# Substitutions in a nanobody against UPF0434 protein COR54_18745

The surface that the nanobody covered on the bacterial UPF0434 protein COR54_18745 was made of loops and short helical stretches, with hydrophobic side chains flanked by charged ones. All structures and outcomes here were predicted by a model, and none was verified by measurement.

Target sequence: MTIDAELLKILACPESKKPLAYFREEGFLFCPDSRLKYPVKDGVPVLIVEEAERLDEASASTLEKRARESGLL

Starting nanobody: QVQLQESGGGLVQAGGSLRLSCAASGSISSFIQPGWYRQAPGKQREFVAISFDERDYFAGSVKGRFTISRDNAKNTVYLQMNSLEPEDTAVYYCNVRVRKRFYWGQGTQVTVSA

Predicted starting complex, target first:
Amino acid sequence: MTIDAELLKILACPESKKPLAYFREEGFLFCPDSRLKYPVKDGVPVLIVEEAERLDEASASTLEKRARESGLL
Amino acid sequence: QVQLQESGGGLVQAGGSLRLSCAASGSISSFIQPGWYRQAPGKQREFVAISFDERDYFAGSVKGRFTISRDNAKNTVYLQMNSLEPEDTAVYYCNVRVRKRFYWGQGTQVTVSA
Repeated sequence: MTIDAELLKILACPESKKPLAYFREEGFLFCPDSRLKYPVKDGVPVLIVEEAERLDEASASTLEKRARESGLL
Repeated sequence: QVQLQESGGGLVQAGGSLRLSCAASGSISSFIQPGWYRQAPGKQREFVAISFDERDYFAGSVKGRFTISRDNAKNTVYLQMNSLEPEDTAVYYCNVRVRKRFYWGQGTQVTVSA
């Protein structure tokens, strides 16, 4: 189950307050500013910083490039 | 284990109001990211409202008419539904996250007559 499209349009990163990129096939939301990945489970985003995966700079940069190339940012 | 019980549904005239409640049983410290979803007959479950980190998000079709709130002392999440329309007719489900797990209620029927 994927995240609701209307919800996706309005979500923001709870830490940075910036927009999120949705990697639909991989099932997560990504914030380049905070370098956090938030899981999406059963179409529900898990927007809890303490449960999110924080990426190192290199991994976050790679993911940001993927997001831009795919039109997710 | 956490179990959720929704209540407050029923039949209401268009233009009316209802307040849904979602009470959690079991040992919990607080609700994290409470939300409401609904499913009309023959349709997929859709987002209605979600609350996290001092922000509330609403589906466009209900924005300005619905509000979400919580009472952590009572382990209860609420959905206040005002200016109800026949299109709001659905089974409403609450959803909360507790200790890295999502829990869903069994649903409460809301029927809005013209």

Numbering runs sequentially along each chain, without an antibody scheme. Substitutions were always in the nanobody, and each mutant was built on and compared with the current lead, initially the starting design.

## F102L

F102 in CDR3 rested against target K41, V44 and V46. Leucine made no appreciable difference to the prediction and was not kept. It retained K41 and V44 but lost V46, apparently an affordable loss in this setting.

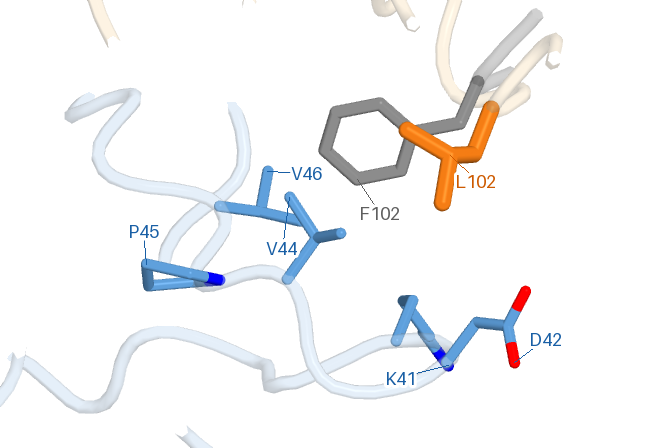
F102L beside target K41, D42, V44, P45 and V46, with the old side chain gray, the new one orange and target residues blue. These views use one predicted model apiece and draw its polar contacts as dashes; the text counts only contacts that most of the models share.

## I32L

I32 in CDR1 touched target I48. The substitution was computed to be favorable, and this mutant became the current lead. Leucine touched the same residue, perhaps with a better-fitting branch. Nanobody R97 also lost a like-charge approach to target K41, which may have helped.

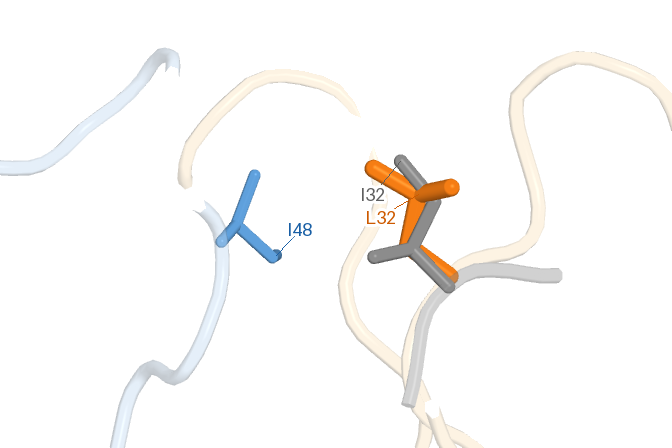
I32L beside target I48.

## D53G + F58L

In CDR2, D53 touched target P14 and formed a salt bridge with K17, while F58 grazed I10. The mutant came out level and was set aside. Glycine made no lasting contact and leucine still grazed I10, suggesting that the salt bridge contributed little.

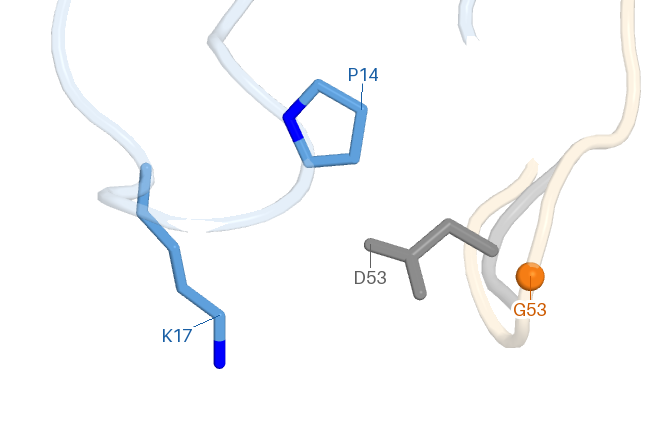
D53G with target P14 and K17.

## Y57W

Y57 in CDR2 lay against target I10 and L11. Tryptophan was computed to be neutral, so tyrosine stayed. The larger ring also reached A12, but nanobody E46 came near target D4, and that repulsion may have offset any gain.

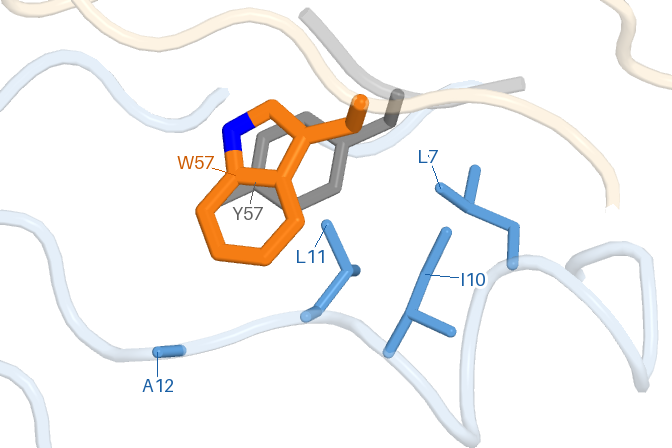
Y57W with target L7, I10, L11 and A12.

## L32V + R97H

L32 touched target I48, while R97 in CDR3 lay over V46 and I48 and formed a salt bridge with E51. The prediction hardly moved, and neither substitution was kept. The nonpolar contacts survived and histidine hydrogen-bonded to E51, so a full positive charge seemed dispensable there.

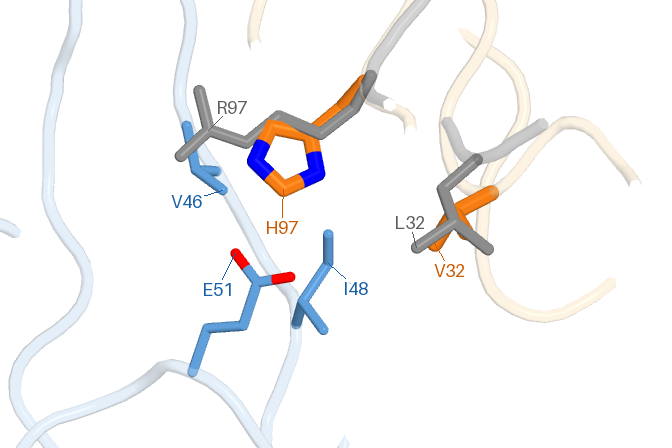
R97H and L32V with target V46, I48 and E51.

## Q33F + Y57I

Q33 in CDR1 hydrogen-bonded to the backbone of target P45 and L47, and Y57 covered I10 and L11. This mutant came out behind in the prediction and was dropped. The model could not place it reliably. Phenylalanine cannot make glutamine's hydrogen bonds and isoleucine lacks tyrosine's ring, but neither loss could be singled out.

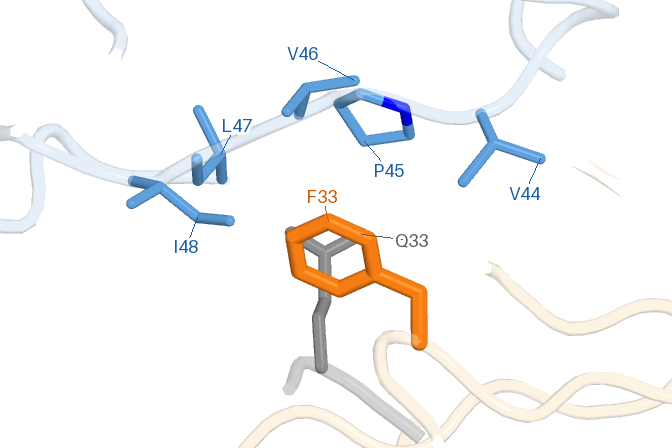
Q33F with target V44, P45, V46, L47 and I48.

## R97Y + K100R

R97 contacted target V46, I48 and E51, and K100, also in CDR3, touched E51. The pair was computed to be strongly favorable and gave the new current lead.

Y97 lay over V46, I48 and E51 and hydrogen-bonded to K41 and E51, while R100 made a backbone hydrogen bond with K41. In the framework, F47 and W104 gained hydrogen bonds with target D4 and D42, respectively. Tyrosine plausibly suited a hydrophobic patch with charged edges, although the two substitutions shared the credit.

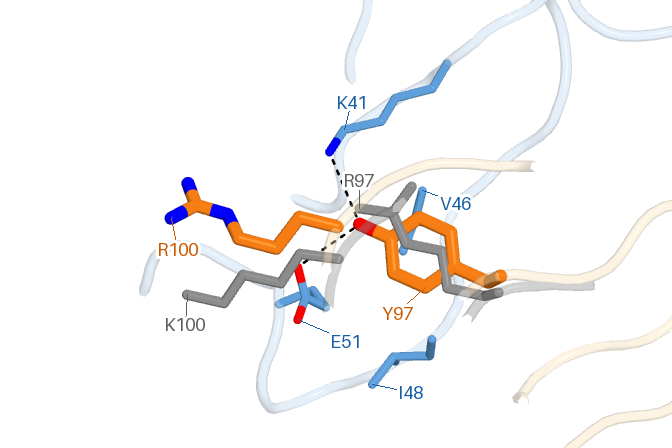
R97Y and K100R with target K41, V46, I48 and E51.

## Y57W + N95G + R101P

Y57 touched target I10, while N95 and R101 in CDR3 only brushed V44 and K41, respectively. The mutant fell far behind in the prediction and was discarded.

W57 kept I10, but G95 and P101 made no lasting contacts. Nanobody Y97 lost its bond to K41, and F102 left V46. Since Y57W had been neutral earlier, the likelier cause was distortion of CDR3 by flexible glycine, rigid proline or both.

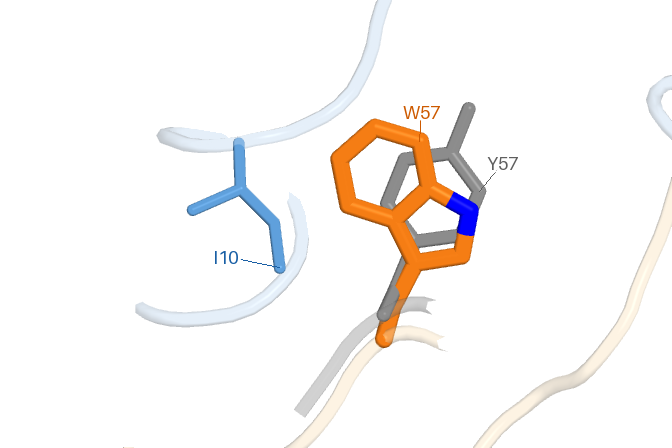
Y57W beside target I10.

## Q33Y + A59K + N95Y

Q33 bonded to the backbone of target P45 and L47, A59 in CDR2 grazed E6, and N95 grazed V44. The combination was computed to be neutral and was not adopted.

Y33 traded the backbone bonds for contact with I48, which nanobody L32 lost. K59 formed a salt bridge with E6, and Y95 settled against V44. Gains may have balanced losses, and glutamine at 33 was evidently replaceable in this company.

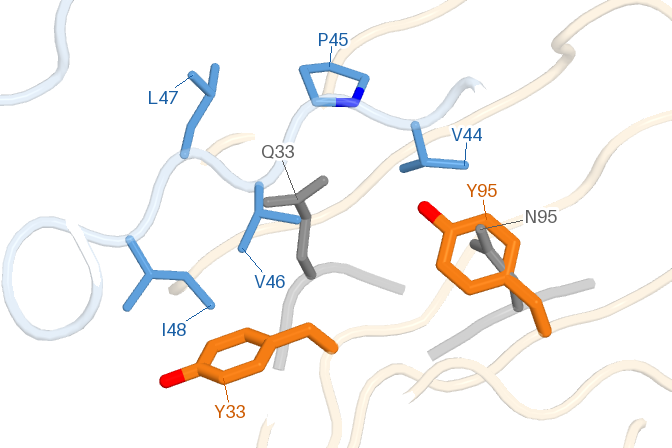
Q33Y and N95Y with target V44, P45, V46, L47 and I48.

## E54R

E54 in CDR2 had no lasting target contact. Reversing its charge left the prediction essentially unchanged, and the current lead stood. Arginine found no partner either, which probably explained the indifference.

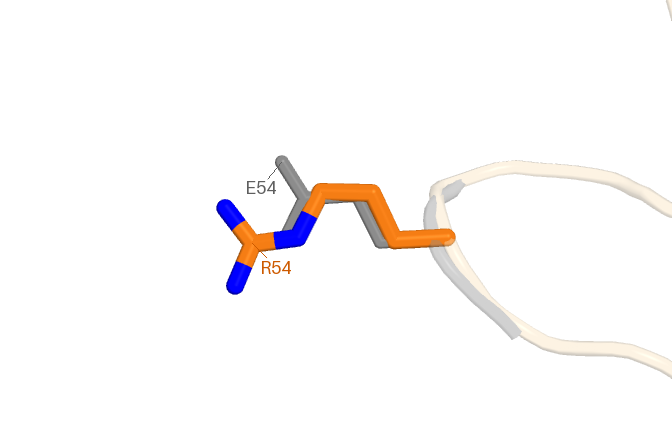
E54R, with no target residue close enough to draw.

## F52T + E54R + R55V

In CDR2, F52 lay against target P14 and L47, E54 had no steady partner, and R55 touched the like-charged K17. This mutant came out ahead in the prediction and became the current lead.

T52 only skimmed L47, but R54 now lay along P14 and V49 and formed salt bridges with E15 and E50. V55 touched K17 without repelling it, and nanobody Y57 gained L47 and a hydrogen bond to the A12 backbone. As E54R alone had done nothing, its neighbors probably enabled it, perhaps through the room left by the smaller threonine.

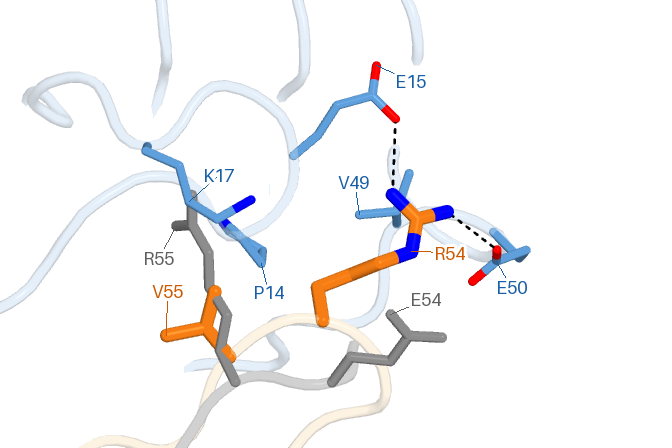
E54R and R55V with target P14, E15, K17, V49 and E50, the old binder laid onto the new pose.

## F31I + Y57F + F102L

F31 in CDR1 made no steady contact. Y57 touched target I10, L11 and L47 and bonded to the A12 backbone, while F102 covered K41, V44 and V46. The set was computed to be unfavorable and was rejected.

I31 remained unengaged, F57 lacked the hydroxyl for the A12 bond, and L102 lost V46. Nanobody R54 also lost its bridge to E15. Any of these losses could have contributed.

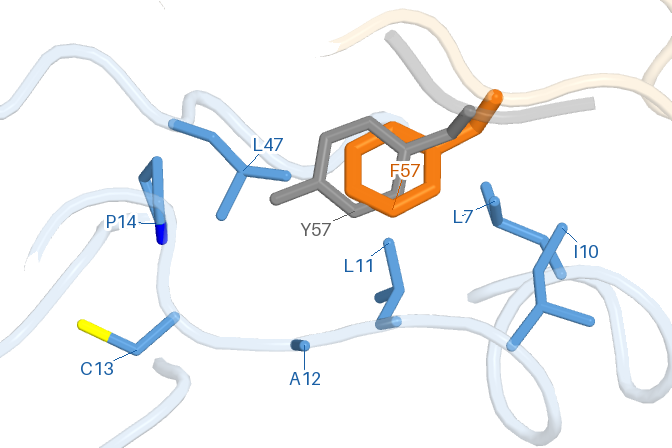
Y57F with target L7, I10, L11, A12, C13, P14 and L47.

## Y57F + F58Y + F102L

Y57 and F102 started with those same contacts, and F58 grazed target I10. The prediction put this mutant behind the current lead, which was retained. Y58 still only grazed I10, and L102 picked up D42. The contacts with A12, V46 and E15 were again lost, pointing toward the shared substitutions.

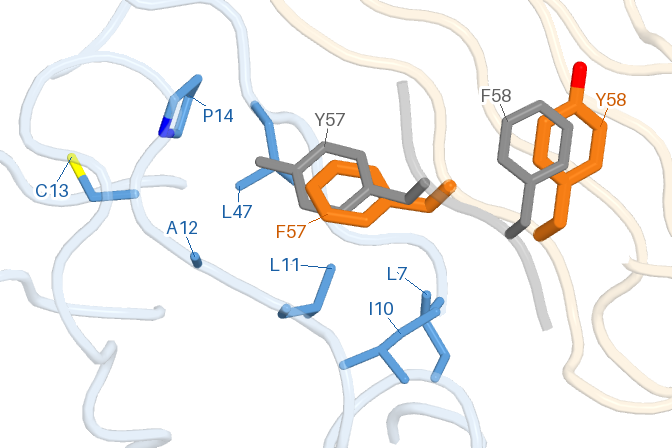
Y57F and F58Y with target L7, I10, L11, A12, C13, P14 and L47.

## Y57F + F102L

Here only Y57, bonded to target A12, and F102, covering V46 and its neighbors, were replaced. The pair was computed to be unfavorable and was not kept. The same losses recurred, so the substitutions at 31 and 58 were not needed to explain the preceding setbacks.

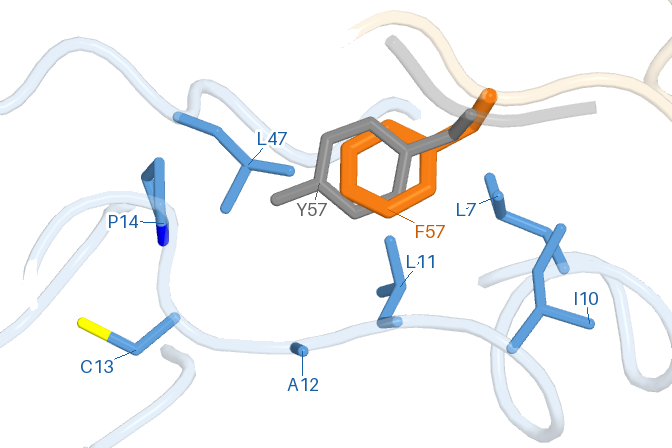
Y57F with target L7, I10, L11, A12, C13, P14 and L47.

## F102L

F102, against target K41, V44 and V46, was now replaced alone. The mutant came out behind, and phenylalanine stayed. Leucine gained D42 but lost V46, and the distant bridge from nanobody R54 to E15 disappeared.

The same substitution had been neutral in the starting design, so the ring may have mattered more once the interface had rearranged. This result also left the cost of Y57F itself unresolved.

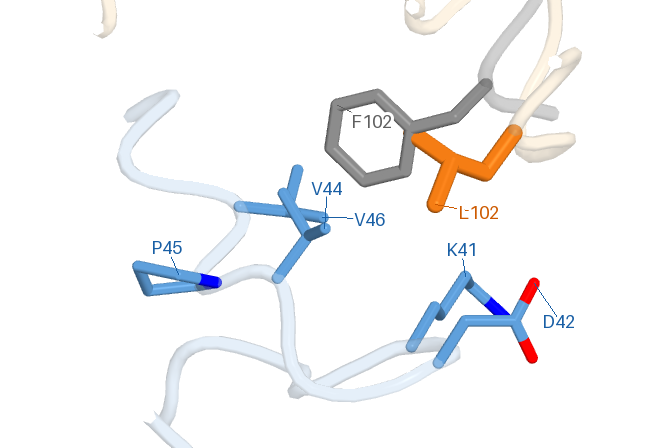
F102L with target K41, D42, V44, P45 and V46.

## Q33D + R54V + Y97L

Q33 bonded to the target backbone at P45 and L47, R54 bridged E15 and E50, and Y97 bonded to K41 while covering V46 and I48. Replacing them together was computed to be strongly unfavorable, and the mutant was abandoned. No dependable binding arrangement emerged. Disrupting polar contacts in every CDR at once was the likely cause, but individual costs could not be separated.

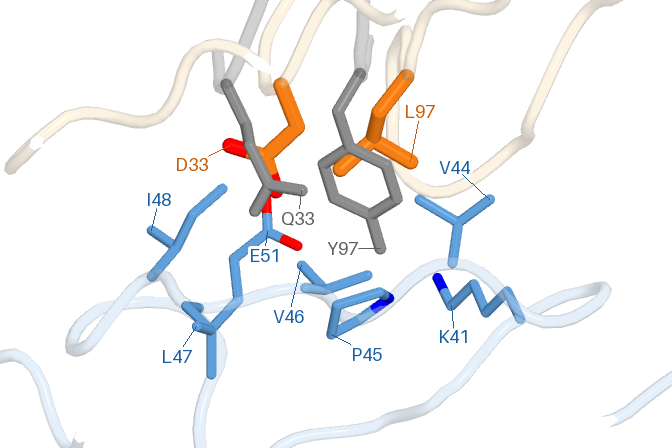
Q33D and Y97L with target K41, V44, P45, V46, L47, I48 and E51.

## T52I

T52 made only marginal contact with target L47. Isoleucine came out behind in the prediction, so threonine stayed. I52 sat more fully against L47, but nanobody R54 lost P14, V49 and its bridge to E15. Arginine had also failed to engage alongside F52, supporting the inference that a bulky hydrophobic residue here hindered it.

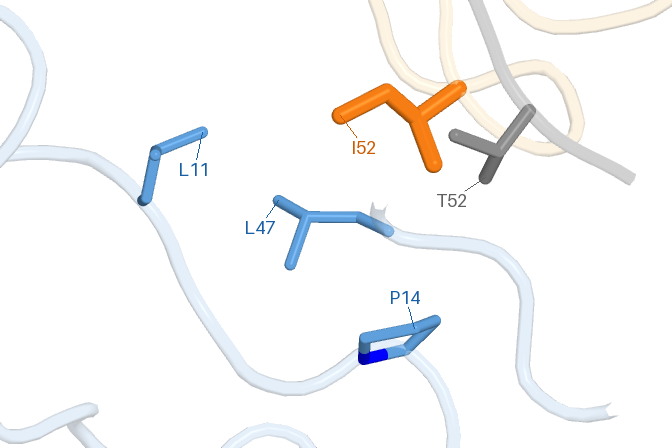
T52I with target L11, P14 and L47.

## The final design and the target's preferences

The best design carried I32L + F52T + E54R + R55V + R97Y + K100R. It came out far ahead of the starting nanobody in the prediction, with a confidently modelled interface.

Final nanobody: QVQLQESGGGLVQAGGSLRLSCAASGSISSFLQPGWYRQAPGKQREFVAISTDRVDYFAGSVKGRFTISRDNAKNTVYLQMNSLEPEDTAVYYCNVYVRRRFYWGQGTQVTVSA

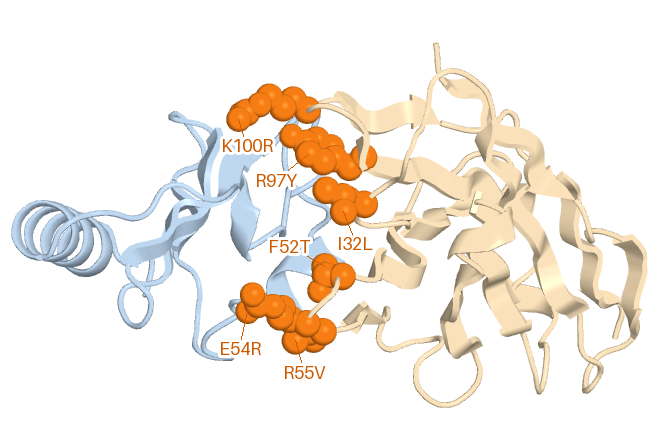
The final complex, with the target pale blue, the binder pale orange and side chains that differ from the start as orange spheres.

The predictions favored hydrophobic cover for the target's V44, V46 and I48, supplied by nanobody L32, Y37, Y97, F102 and W104. Polar contacts bordered that patch: Q33 bonded to the target backbone, and Y97 and R100, introduced together, bonded to K41. Nanobody F47, I50 and Y57 covered the region around target L7 and I10, with Y57 also bonding to A12.

Near target E15 and E50, the predictions favored arginine at nanobody position 54, accompanied by a small threonine at 52 and an uncharged valine at 55. They argued against a bulky hydrophobic residue at 52 beside that arginine, leucine at 102 in the final interface, glycine at 95 together with proline at 101, and replacing several polar anchors at once.